The target is a PD(D/E)XK endonuclease domain-containing protein from Chloroflexota.

Target sequence: MGNTPNTDILCSNIEGTRFVHVQVKTFVPGGRTCSVGMKSEKNFGENFFWVLGGIPEPESKSDFVYYVIPSSVMAKEISKAHQAWLESPGKKGQEHNDSMIRIVTLPPHTSFTGWDVSEYQNRWDLIEQKLKE

Starting binder: MIVVYDKDGVKVEIYKEDNKYYVYVKYEKDDDEIVIHVKVDEDDDKRQILAAIAIAIAMVLHNGGGTKSFFSDLVAFIEK

This is the structural model for those sequences.
């Protein structure tokens, strides 16, 4: 039951000659983490992006929050975080090694390795550039 | 089908066919368009589907705040 539903977005220009793949993961606005899974450690190339979407409850006054993260950046930072975690076993230590959990720590909270995704907020231009290249 | 944005020569429509959602963006001036395919599992949480469509719209409009204005209509459309 640790599986998060997988939702993919495939974008193309009208001619079908340029493509961007978007992997969607969600969180509640104000939450501390967003689960991204083991797939996040792989670099899927220049035309693959992660979008972490903070989706408010319908009655909430909170706004939507979006982080647009290139696959290369996600792969690098998630792999770094997992390795650092393995190298510093805590109270639950080595038993986390076969865990499939990979998370992104959300602003304003501080990640284990100090990665701050604030710079990726609303970076839709990164995706648009690939559709226009 | 619902229309979730129609302003300044840009129109965004949402379709559902066979449990797949499509976000269709038409640029009136150039008759240009982008088609976004949202892959959905029939058993997916409605919030995940809502999120994917909201993200597709925000991506096209470059507008992190615009999603809120059609939120209720989108939720109702997804729950059909």
């Amino acid at each position: 039951m640790g599986n998060t539903p997988n939702t993919d977005i495939l974008c193309s220009n009208i001619e079908g000659t340029r493509f961007v793949h978007v992997q969607v993961k969600t969180f509640v606005p104000g939450g501390r983490t967003c689960s991204v899974g083991m797939k996040s450690e792989k670099n899927f190339g220049e035309n693959f992006f992660w979008v972490l979407g903070g989706i408010p409850e319908p009655e909430s006054k909170s706004d939507f929050v979006y982080y647009v993260i290139p696959s290369s950046v996600m792969a690098k930072e998630i792999s770094k975080a997992h390795q650092a975690w393995l190298e510093s076993p805590g109270k639950k230590g080595q038993e986390h090694n076969d865990s499939m959990i990979r998370i992104v720590t959300l602003p304003p909270h501080t990640s284990f390795t100090g990665w701050d995704v604030s710079e990726y907020q609303n970076r839709w231009d990164l995706i648009e550039q690939k559709l226009k290249e | 089908m619902i229309v979730v944005y129609d302003k300044d020569g840009v129109k965004v429509e949402i379709y559902k066919e066979d449990n797949k959602y499509y976000v269709y963006v038409k640029y009136e001036k150039d008759d240009d368009e982008i088609v976004i395919h949202v892959k959905v599992d029939e058993d997916d949480d409605k919030r995940q589907i809502l999120a994917a469509i909201a993200i597709a719209i925000a991506m096209v409009l470059h507008n992190g705040g615009g999603t809120k204005s059609f939120f209720s209509d989108l939720v109702a459309f997804i729950e059909k």

All structures and binding outcomes here are computed predictions, with nothing measured in an assay.

Do R47A and F71M make predicted binding tighter, looser or the same? About the same. Trimming an arginine in the binder's first helix and replacing a ring in its second leaves the model unable to place the binder confidently, just as before. The start remains the parent sequence, the best design so far.

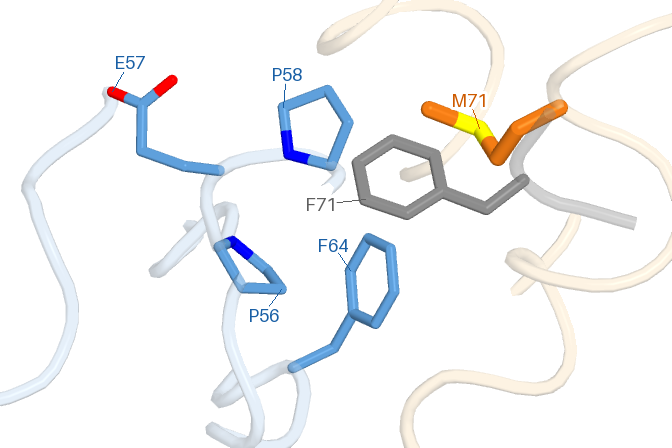
F71M near target Pro58 and Phe64, with the old side chain gray, the new one orange and target residues blue. Dashes in these pictures mark polar contacts in a single prediction; only those that persist from model to model count as bonds in the text.

Does H62Y push predicted affinity up or down? Neither, it seems. A tyrosine in the loop between the binder's helices still yields no convincing complex, and it is not kept.

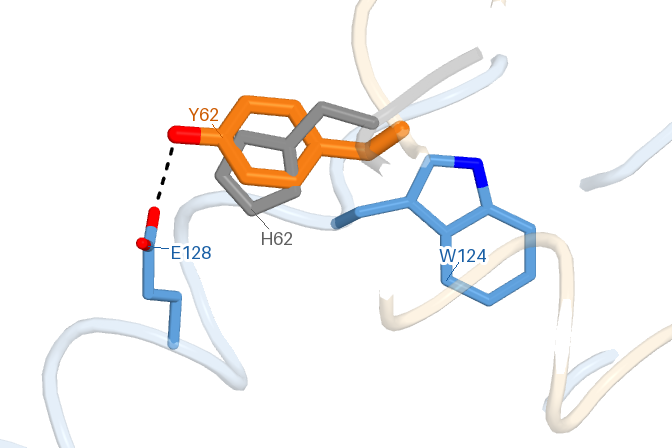
H62Y near target Trp124 and Glu128.

Is the V38A, Q48E, L50N variant expected to bind more poorly than the parent sequence? Yes. The substitutions shrink a side chain in the fourth strand and make the first helix more polar. Neither design docks reliably, so contacts cannot explain the drop.

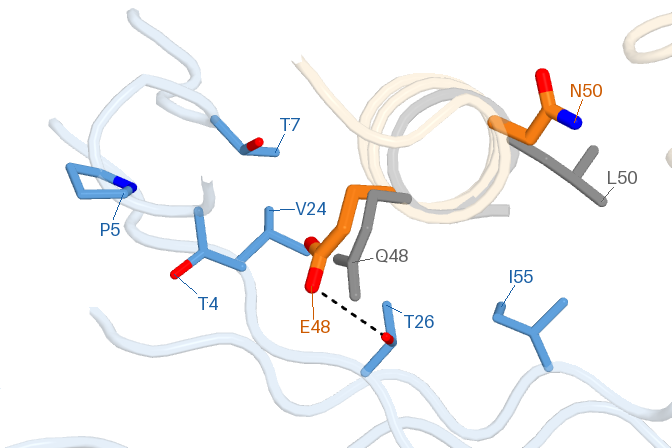
Q48E and L50N near target Val24, Thr26 and Ile55.

What would you expect H62K and K68R to do to binding? The model says they strengthen it, and a defined interface appears. Binder Lys62 rests against target Trp124 and forms a salt bridge with Glu128. In the second helix, binder Arg68 packs against target Phe64 and hydrogen-bonds to the backbone of Ser60 and Ser62, a job that suits arginine's forked tip. Either substitution could be responsible, and both enter the parent sequence.

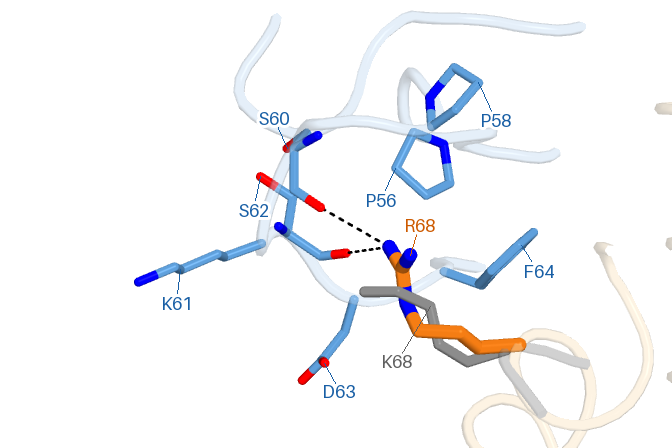
K68R beside target Ser60, Ser62 and Phe64.

After I55M, A56V and F71W, does the binder attach better? No, it is predicted to attach less well, and its placement becomes uncertain. In the parent sequence, first-helix Ile55 fills a hydrophobic patch of target Ile9, Val24, Val51, Tyr66 and Trp124. Binder Ala56 grazes target Ile9, and binder Phe71 meets target Phe64. Longer or bulkier replacements may fit poorly, though no single one can be blamed.

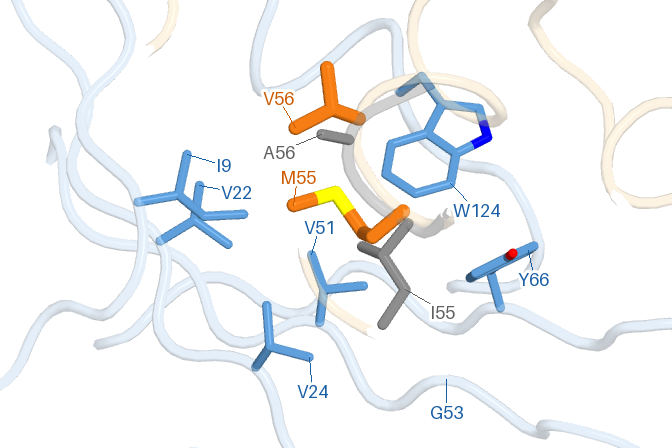
I55M and A56V near target Ile9, Val24, Val51 and Trp124.

Suppose M59L goes into the first helix: what happens to predicted binding? Very little. Leucine keeps methionine's contacts with target Trp124 and Ile127 but misses Cys11, and binder Arg68 slips off target Phe64. Another hydrophobic residue seems tolerable here, but with no gain, Met59 stays.

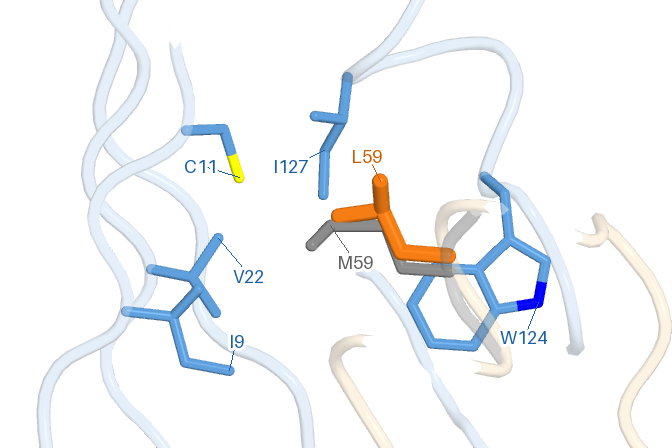
M59L near target Cys11, Trp124 and Ile127.

What is the verdict on A58S, M59P and K62R? Looser, in the prediction, with no dependable docking. Binder Ala58 and Met59 had supplied nonpolar contact around target Trp124, while Lys62 paired with target Glu128. Arginine keeps that charge, but serine adds polarity and proline tends to break helices. Proline is a plausible culprit, though it is not tested alone.

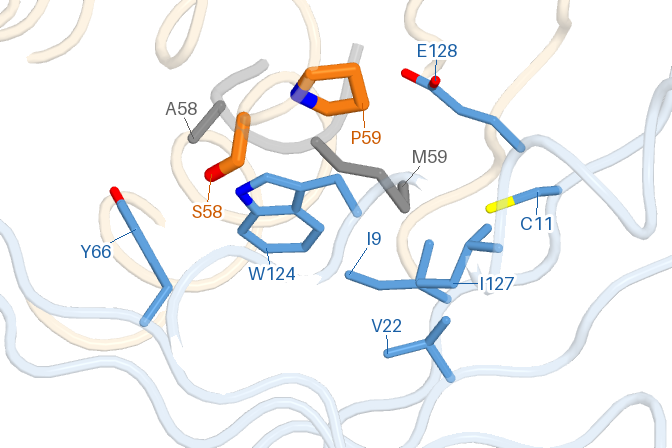
M59P and A58S near target Tyr66, Trp124 and Ile127.

Do I36T, A52F and I55L move predicted affinity up or down? Down, and the model no longer settles on a complex. Threonine puts a hydroxyl where the binder's fourth strand met target Ile9 and Cys11. In the first helix, a large ring replaces an alanine that skimmed target Thr7 and Ile9, and leucine reshapes the contact with the hydrophobic patch. Any of these could spoil the fit.

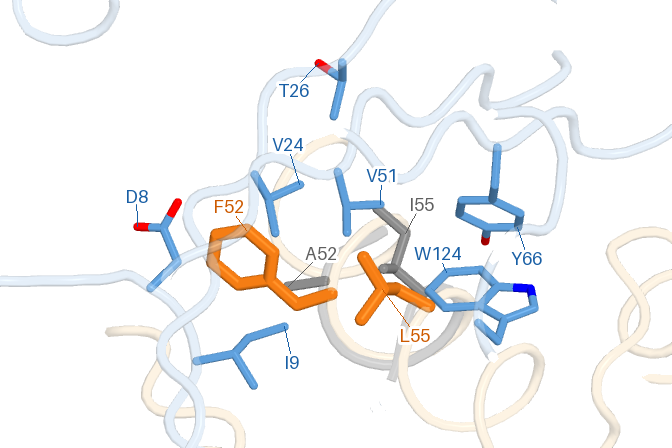
I55L and A52F near target Ile9, Val24 and Trp124.

Is the E33G, V35I, I36V variant expected to bind more poorly than the parent sequence? No, more strongly. In the binder's loop, Gly33 gives up glutamate's packing against target Ile14. On the adjoining strand, Ile35 now packs there and makes a backbone hydrogen bond with target Ser12, while Val36 keeps target Cys11 but loses Ile9. Better strand pairing may explain the gain, and all three are carried forward.

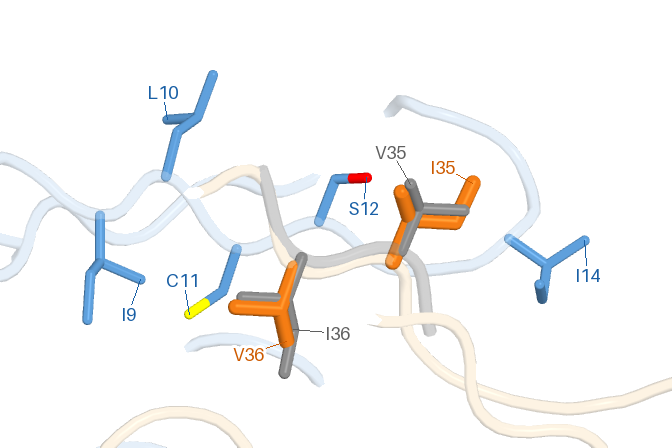
V35I and I36V beside target Cys11, Ser12 and Ile14.

What should V38A, R47M and Q48S do to predicted binding? Probably nothing. Binder Ala38 settles against target Ile9, which valine only brushed. Binder Met47 trades a hydrogen bond to the backbone of target Ile55 for packing against that residue and Glu57, while binder Ser48 loses glutamine's contact with target Pro5. Gains and losses may cancel, and the parent sequence stands.

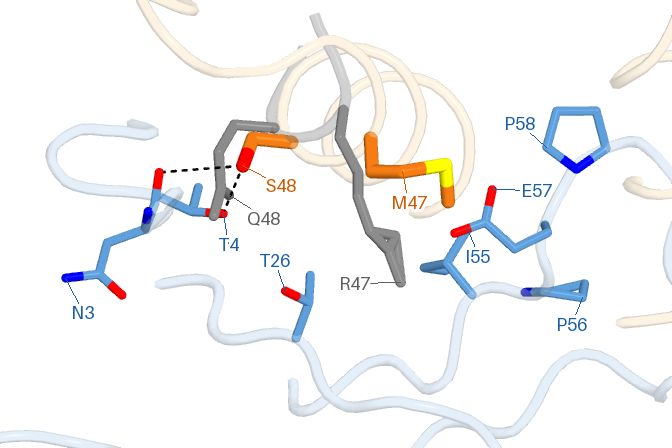
R47M and Q48S near target Thr26, Ile55 and Glu57.

Does the binder attach better after A52V? Yes, far better in the prediction. Alanine in the first helix hardly reached the target, whereas valine packs against target Asp8, Ile9 and Val24. Nearby, binder Gln48 gains a hydrogen bond to target Asp8, and binder His37 packs against target Leu10. This lone substitution seems to fill a small gap, one that phenylalanine may have overfilled earlier. Val52 joins the parent sequence.

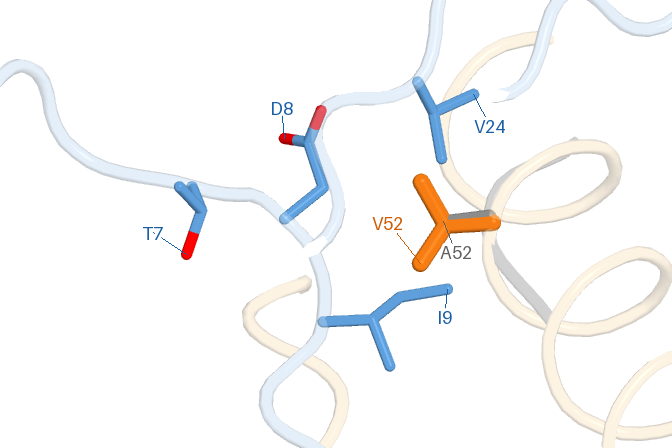
A52V beside target Asp8, Ile9 and Val24.

Suppose K62F and G64Q are introduced: what becomes of predicted binding? It weakens sharply. Binder Phe62 still touches target Glu128 but offers no complementary charge. Binder Gly64, in the second helix, lay close to target Tyr66 and Trp124, and glutamine finds no lasting contact. Binder Thr67 also loses its hydrogen bond to target Tyr66. Lost charge or crowding could each contribute.

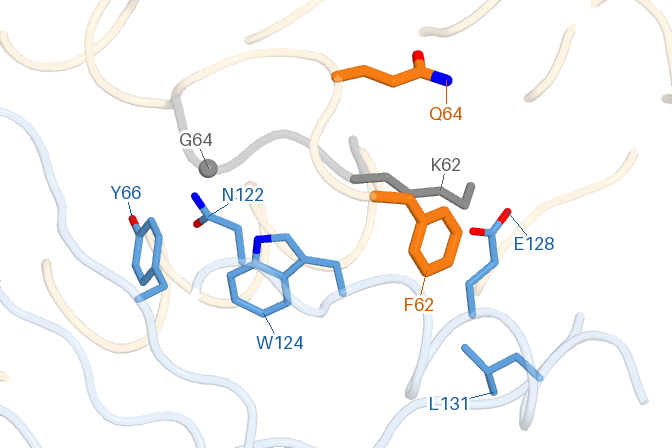
K62F and G64Q near target Tyr66, Trp124 and Glu128.

Is predicted binding tighter, looser or the same with M59L, T67Q and F77L? Much looser. Binder Leu59 swaps target Val22 for Ile9. In the second helix, Gln67 preserves threonine's hydrogen bond to target Tyr66, and position 77 stays off the interface. Farther away, binder Lys39 loses its backbone bond to target Asp8. M59L was neutral in an earlier parent sequence, and the local contacts do not clearly explain this fall.

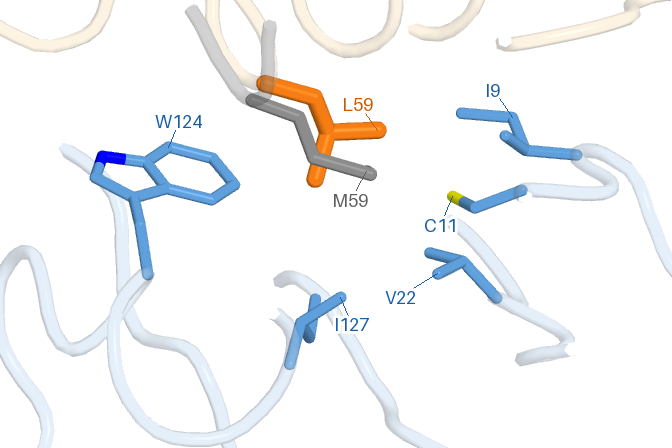
M59L near target Ile9, Val22 and Trp124.

Do K29S and D30E send predicted affinity up or down? Down. Both sit in a binder loop, where position 29 has no steady target contact and Glu30 touches target Ile14 as aspartate did. Binder His37 stops packing against target Leu10, but the cause of the decline is unclear.

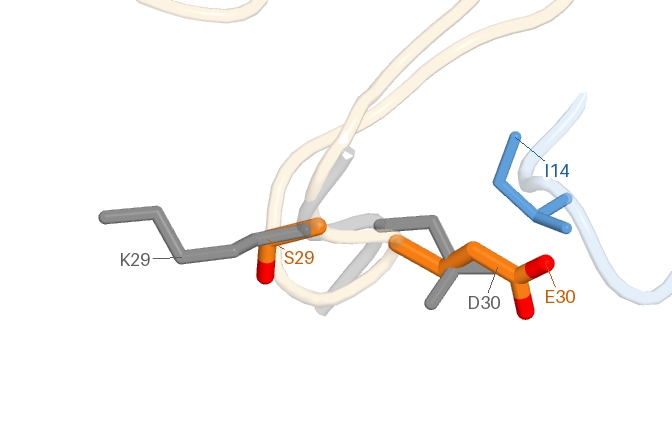
D30E and K29S near target Ile14.

Is the Q48K variant expected to bind more poorly than the parent sequence? Yes, much more poorly. In the first helix, lysine replaces glutamine's hydrogen bond to target Asp8 with a salt bridge and also touches Val24. Yet binder Lys39 loses its backbone bond to that same aspartate, and binder Tyr27 and His37 lose their packing against target Ile14 and Leu10. The new charge pair may come at the cost of strand alignment.

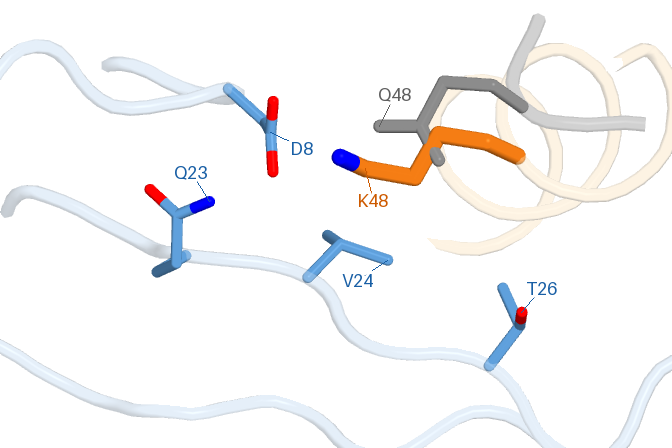
Q48K beside target Asp8 and Val24.

What would you expect from I55M and R68M? Much weaker binding, according to the model. Binder Met55 keeps target Val24, Val51 and Tyr66 but loses Ile9 and Trp124. Binder Met68 still meets target Phe64, but its side chain cannot donate arginine's hydrogen bonds to the backbone of Ser60 and Ser62. Both losses plausibly matter, and this round cannot separate them.

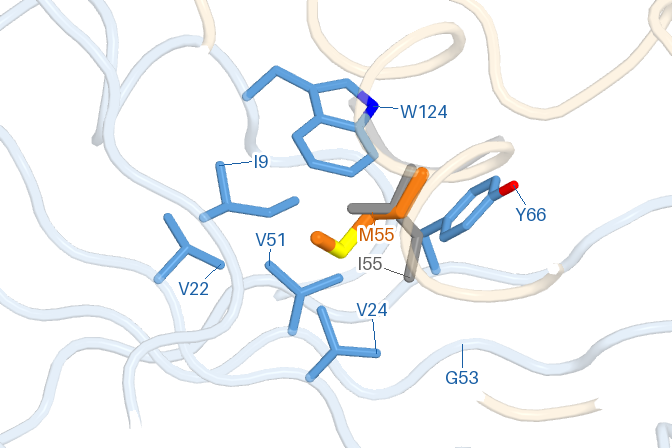
I55M among target Ile9, Val24, Val51, Tyr66 and Trp124.

The best design overall carries E33G, V35I, I36V, A52V, H62K and K68R. It has a confidently modelled interface and is predicted to bind far better than the start.

Final binder: MIVVYDKDGVKVEIYKEDNKYYVYVKYEKDDDGIIVHVKVDEDDDKRQILAVIAIAIAMVLKNGGGTRSFFSDLVAFIEK

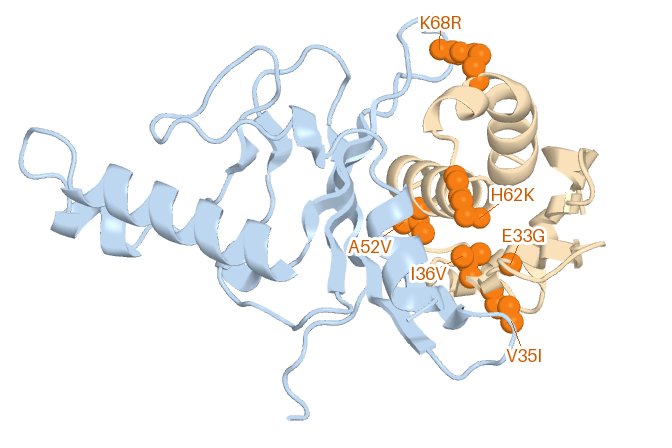
The final complex, with the target pale blue, the binder pale orange and side chains that differ from the start as orange spheres.

The predictions favor a hydrophobic first helix covering the target surface around Ile9, Val24, Tyr66 and Trp124. That means a compact valine at binder position 52, the clearest single gain, along with isoleucine at 55, alanine at 58 and methionine or perhaps leucine at 59. Alongside it, binder Ile35, His37 and Lys39 pair their backbones with target Ser12, Leu10 and Asp8.

Around that core, the model prefers neutral binder Gln48 by target Asp8, positive binder Lys62 by target Glu128, and binder Arg68 reaching the backbone of target Ser60 and Ser62. It disfavors lysine at binder position 48 despite the salt bridge. On weaker evidence from combined substitutions, it also argues against replacing binder Ile55 or Arg68, or placing a large ring at 52, proline at 59 or extra bulk at 64.